Designing an antibody Fv against ribonuclease VapC

The starting design is an antibody Fv set against ribonuclease VapC from an unclassified Candidatus Omnitrophota bacterium. All structures and binding effects described here are computed, and none has been measured.

Target sequence: MTFLDTNVILRYFVWDDPVKGERARRLFARIHAGRERVMTSVLVVAEVVWVAESQYGYPKVKLIELLQRFLNTPNLEIDRKDLLLAAVNLFELQPIDFIDAYHAVLMQTLGIQQIYSYDTDFDHVAGLRRIEP

Starting design: VH: QVHLVQSGAEVKEPGSSVTVSCKASGGSLSDYGYSWVRQAPGQGLEWMGGIVLVFNTTTSAQRFQGRVTFTADESTTTVYMDLSSLRSDDTAVYYCARGDAEDIDYLHPFHASRLDSWGQGTLVTVSS VL: EIVMTQSPATLSLSSGERATLSCRASRSVFFGLAWYQQKPGQAPRLLIYDTSKLETGFSARFAGSGSGTEFTLTISSLQSEDSAIYYCQQYFPIDDPTFGQGTKVEIK

Binder residues carry the prefix H: (heavy chain) or L: (light chain), target residues carry none, and numbering is sequential along each chain.

CDR-H3 lies across a largely helical surface. H:Leu107 nestles among Tyr12, Phe13, Leu66 and Phe70, flanked by H:Asp105, H:Tyr106, H:His108 and H:Pro109, while H:His111 touches Trp15. CDR-H2 reaches His32, Glu65 and Arg69, and CDR-L3 rests on the loop residues Trp15 and Tyr58. Each variant is built on, and compared with, the baseline: the best design so far.

1. Should I expect H:T57D with H:D105M to leave binding intact, or change it? Result: Change it, for the worse, in the prediction. In CDR-H2, H:Asp57 turns a simple contact with Arg69 into a salt bridge. In CDR-H3, however, H:Met105 gives up the aspartate's hydrogen bond to Tyr12 and its contact with Arg25, and only grazes His32. The binder shifts, losing the contacts of H:Leu107 with Leu66 and L:Phe92 with Trp15 while gaining others. The lost polar anchor may matter, but the pair does not isolate it.

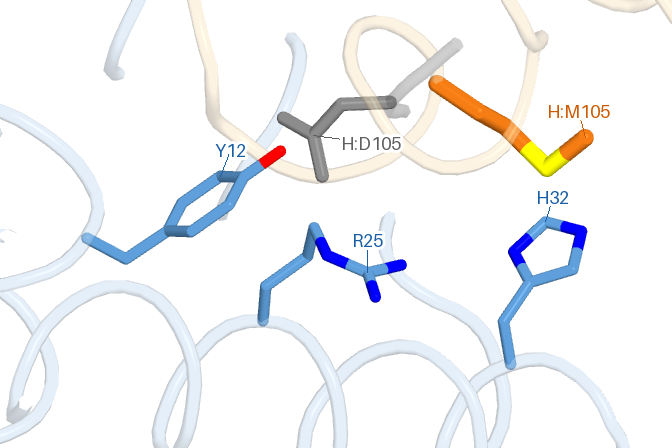
H:D105M near Tyr12, Arg25 and His32, with the old side chain gray, the new one orange and target residues blue. Here and below, any dashes link polar atoms that lie close in one sampled model; the text goes by what most predictions agree on, which may be fewer bonds.

2. Could H:L107W weaken the interaction with the target? Result: Yes, it likely weakens it greatly. Leucine fills a hydrophobic pocket while its backbone hydrogen-bonds to Tyr12 and Arg69. With tryptophan, no reliable binding arrangement emerges. The large, rigid ring is probably too bulky for this space.

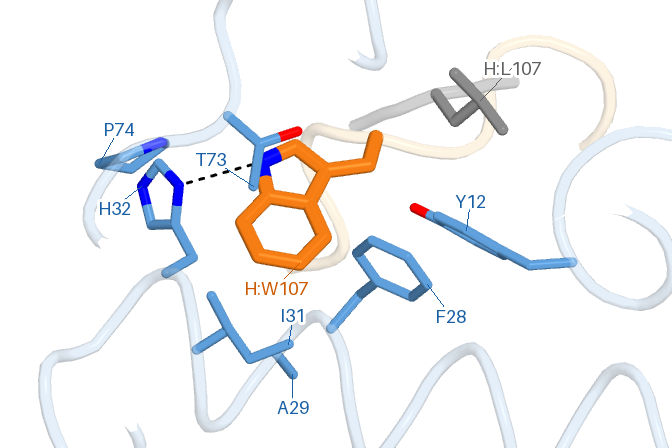
H:L107W with Tyr12, Phe28, His32 and Thr73 among the surrounding target residues.

3. What happens to binding in the variant with H:L107K and L:F92E? Result: It likely goes down sharply. The original side chains lie against the hydrophobic pocket and Trp15, respectively, and the variant cannot be placed with confidence. Putting charges against nonpolar surfaces is usually costly because they must shed water, though either substitution or both could be responsible.

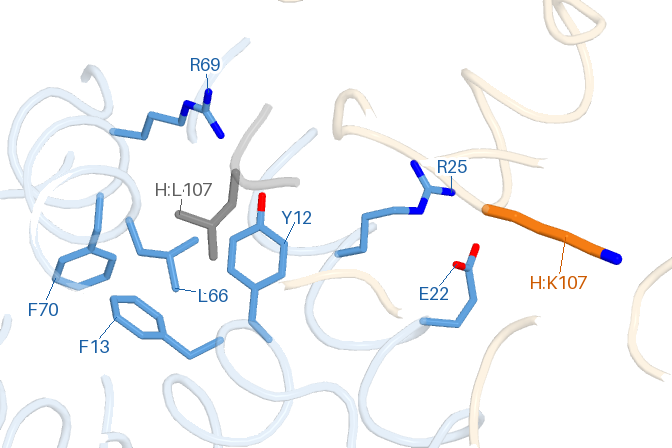
H:L107K laid onto the earlier design's pose, near Tyr12, Phe13, Leu66 and Phe70.

4. Would ordering H:D105L give me a better binder than I have now? Result: No, a worse one is predicted. Leucine leaves Tyr12 and Arg25 to lean on His32. The binder shifts and picks up contacts elsewhere, but H:Leu107 loses its backbone hydrogen bond to Tyr12 and its contact with Phe13. Together with the methionine variant, this suggests that a polar side chain here helps keep CDR-H3 seated.

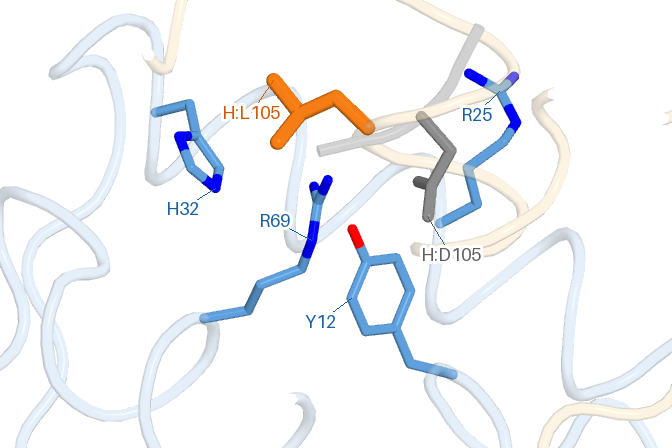
H:D105L near Tyr12, Arg25, His32 and Arg69.

5. Before I put L:P93V with L:D96W on the order sheet, does the pair hurt binding? Result: Yes, predicted binding suffers. In CDR-L3, valine touches Trp15 as proline does, and neither residue at L:96 steadily meets the target. The heavy chain even gains contacts with Val61 and Asn72, so the contacts do not explain the decline. A change in loop shape or stiffness is one possibility.

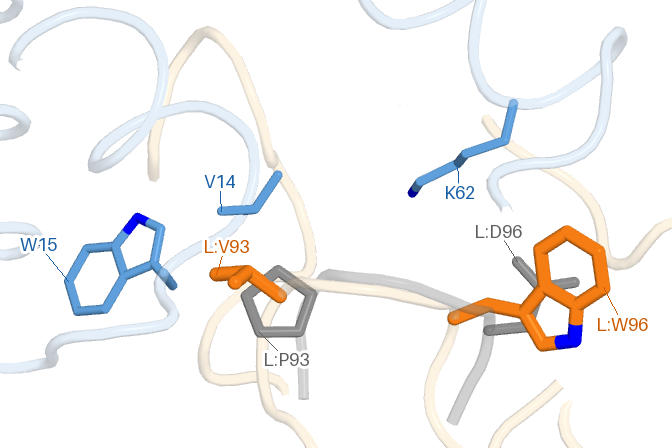
L:P93V and L:D96W with Val14, Trp15 and Lys62.

6. Should I expect L:F92L to leave binding intact, or change it? Result: Expect a change for the worse. Phenylalanine rests against Trp15, whereas leucine only brushes Val14 and Trp15. Added contacts from H:His108 and L:Phe30 do not compensate. The broad tryptophan ring seems to need an aromatic partner here, with hydrophobicity alone falling short.

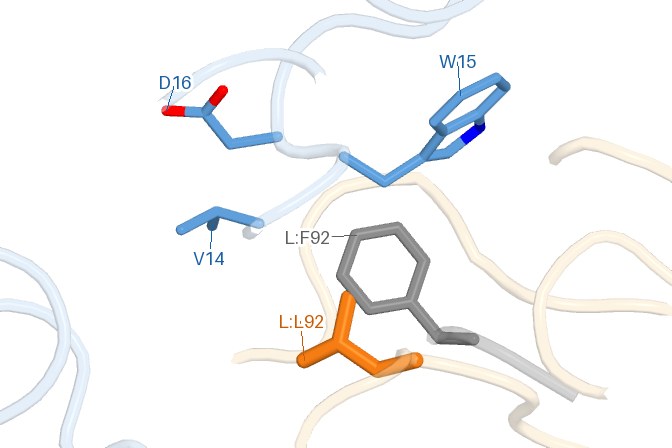
L:F92L beside Val14, Trp15 and Asp16.

7. Could H:Y106I with L:P93Y weaken the interaction? Result: Yes, it likely weakens it. H:Tyr106 spans His32, Arg69 and Thr73, and L:Pro93 sits against Trp15. With both replaced, the binder's position is uncertain, so the new contacts are unknown and neither substitution can be singled out. The starting design remains the baseline.

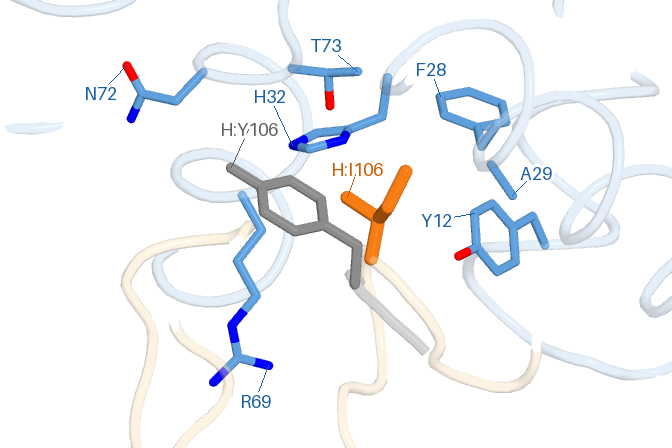
H:Y106I near Tyr12, His32, Arg69 and Thr73.

8. What happens to binding in the variant with H:Y106R and L:I94P? Result: It likely goes up. H:Arg106 lets go of Arg69 and Thr73 but stays against His32 and adds a hydrogen bond to it. L:Pro94 keeps the isoleucine's contact with Tyr58, adds Val14, and makes a backbone hydrogen bond to Lys62. Proline may hold CDR-L3 in a suitable shape, although this variant cannot divide the credit. Both substitutions enter the baseline.

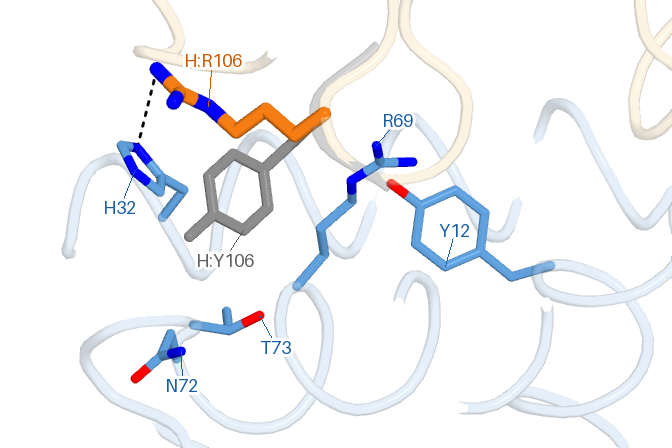
H:Y106R near Tyr12, His32, Arg69 and Thr73.

9. Would ordering H:R106F give me a better binder than I have now? Result: No, an equivalent one is predicted. Phenylalanine trades the hydrogen bond to His32 for broader packing against Tyr12, Phe28, His32 and Thr73. This position apparently accepts either a long polar side chain or an aromatic ring, so the positive charge seems dispensable. The baseline keeps arginine.

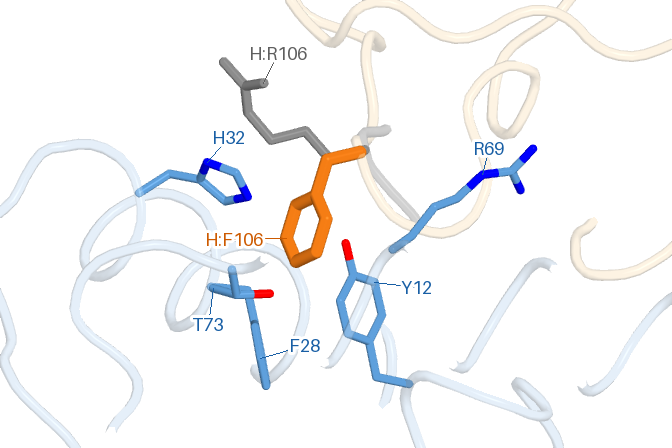
H:R106F among Tyr12, Phe28, His32, Arg69 and Thr73.

10. Before I put L:P94L on the order sheet, does it hurt binding? Result: Yes, predicted binding suffers badly. Leucine lies along Gly57, Tyr58 and Pro59, abandoning Val14 and the backbone hydrogen bond to Lys62. CDR-L1 exchanges Pro18 for Asp16 and Tyr56, and the heavy chain loses a contact with Val61 and a hydrogen bond to Arg69. Such widespread changes suggest that proline's compact, constrained ring helps position the whole binder.

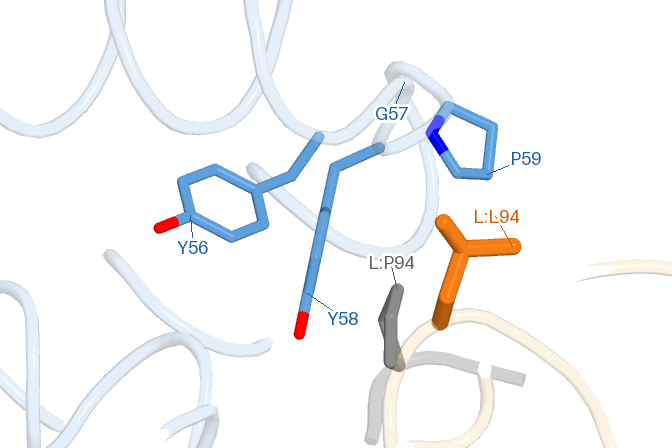
L:P94L, with the old binder laid onto the new pose, near Tyr56, Gly57, Tyr58 and Pro59.

11. Should I expect H:H111Y to leave binding intact, or change it? Result: Change it, for the better, in the prediction. In the current baseline, this CDR-H3 histidine no longer touches the target steadily. Tyrosine reaches Trp15 and Arg25 and hydrogen-bonds to Glu22. A longer aromatic side chain with a hydroxyl tip plausibly suits this mix of ring surface and charged groups. The substitution joins the baseline.

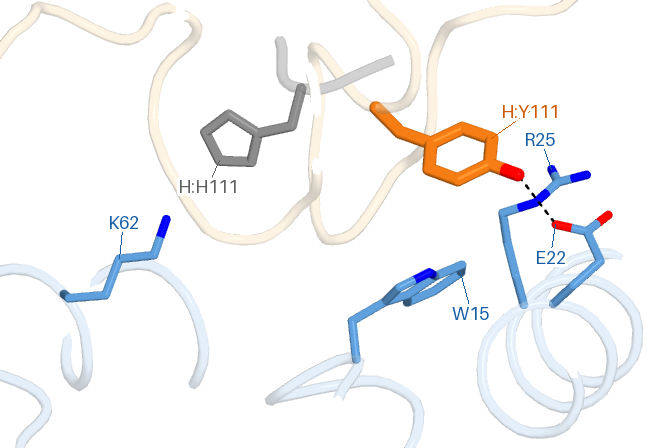
H:H111Y with Trp15, Glu22, Arg25 and Lys62.

12. Could H:H108L weaken the interaction? Result: Yes, it likely weakens it severely. Histidine lies against Phe13 and hydrogen-bonds to the backbone of both Tyr12 and Phe13. A leucine side chain cannot make those bonds, and the variant yields no dependable complex. Despite its hydrophobic neighbors, this position appears to need a polar group.

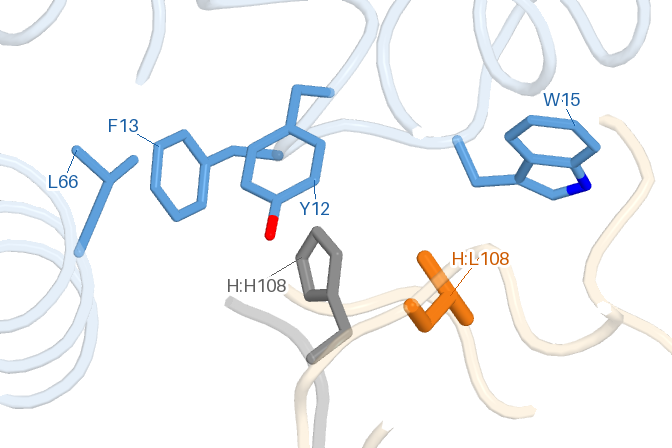
H:H108L near Tyr12, Phe13, Trp15 and Leu66.

13. What happens to binding in the H:G99H variant? Result: It likely goes up. Neither glycine nor histidine, at the base of CDR-H3, makes steady contact with the target. Elsewhere, H:Asp105 gains a salt bridge with Arg25, L:Phe30 reaches Asp16, and L:Pro94 exchanges Tyr58 for Trp15. The benefit is presumably indirect, perhaps because replacing a flexible glycine steadies the loop. The baseline takes on this substitution.

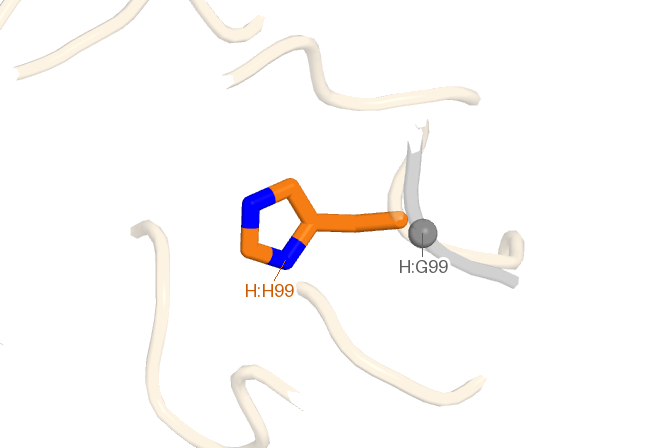
H:G99H, with no target residue close enough to be drawn.

14. Would ordering H:L107M give me a better binder than I have now? Result: No, a worse one is predicted. Methionine keeps leucine's contacts with Tyr12, Phe13 and Leu66 and its backbone hydrogen bond to Arg69. It also packs against Arg69 and Phe70 and adds a backbone hydrogen bond to Tyr12, but L:Asp95 loses its salt bridge with Lys62. The local contacts do not explain the decline, which may reflect that distant loss or methionine's greater flexibility. The baseline keeps leucine.

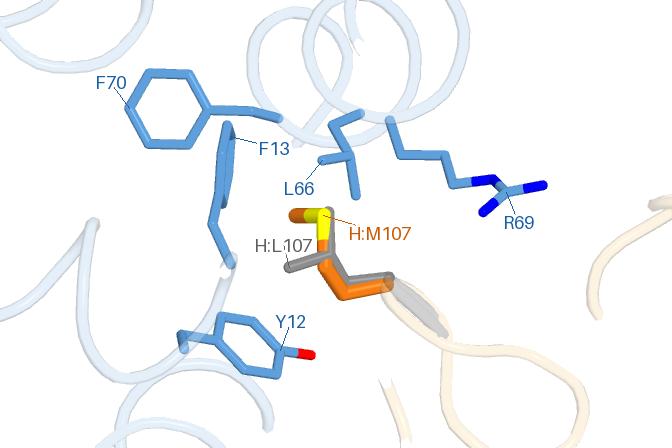
H:L107M among Tyr12, Phe13, Leu66, Arg69 and Phe70.

The best design overall comes from variant 13 and carries H:G99H, H:Y106R, H:H111Y and L:I94P. It is predicted to bind far better than the start, with a confidently modelled interface in which H:Tyr111 now hydrogen-bonds to Arg25.

Final design: VH: QVHLVQSGAEVKEPGSSVTVSCKASGGSLSDYGYSWVRQAPGQGLEWMGGIVLVFNTTTSAQRFQGRVTFTADESTTTVYMDLSSLRSDDTAVYYCARHDAEDIDRLHPFYASRLDSWGQGTLVTVSS VL: EIVMTQSPATLSLSSGERATLSCRASRSVFFGLAWYQQKPGQAPRLLIYDTSKLETGFSARFAGSGSGTEFTLTISSLQSEDSAIYYCQQYFPPDDPTFGQGTKVEIK

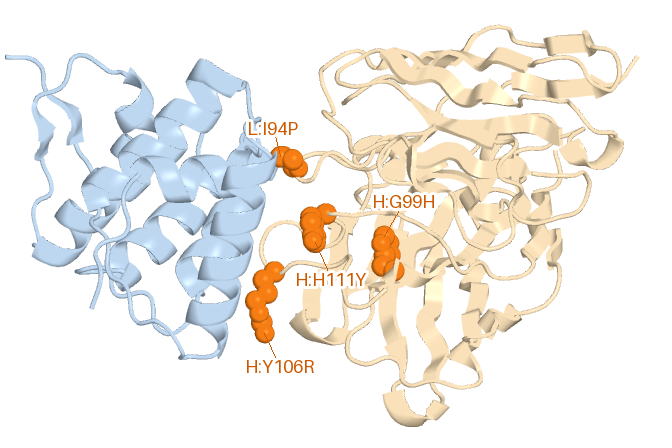
The whole final complex, with the target pale blue, the binder pale orange and side chains that differ from the start as orange spheres.

For this target, the predictions favor a CDR-H3 with a medium-sized hydrophobic anchor between polar supports. H:Leu107 suits the pocket at Tyr12, Phe13 and Leu66, H:His108 bonds to the target's backbone, and H:Asp105 engages Tyr12 and Arg25. H:106 can meet His32 with arginine or phenylalanine. Around Trp15, they favor aromatic rings at H:111 and L:92, with prolines at L:93 and L:94, the latter also bonding to Lys62 through its backbone. Histidine is preferred to glycine at H:99, away from the interface. They disfavor tryptophan or methionine at H:107, purely hydrophobic replacements at H:105 and H:108, and leucine at L:92 or L:94. Charges at H:107 and L:92 also look risky, though they appear only as a pair.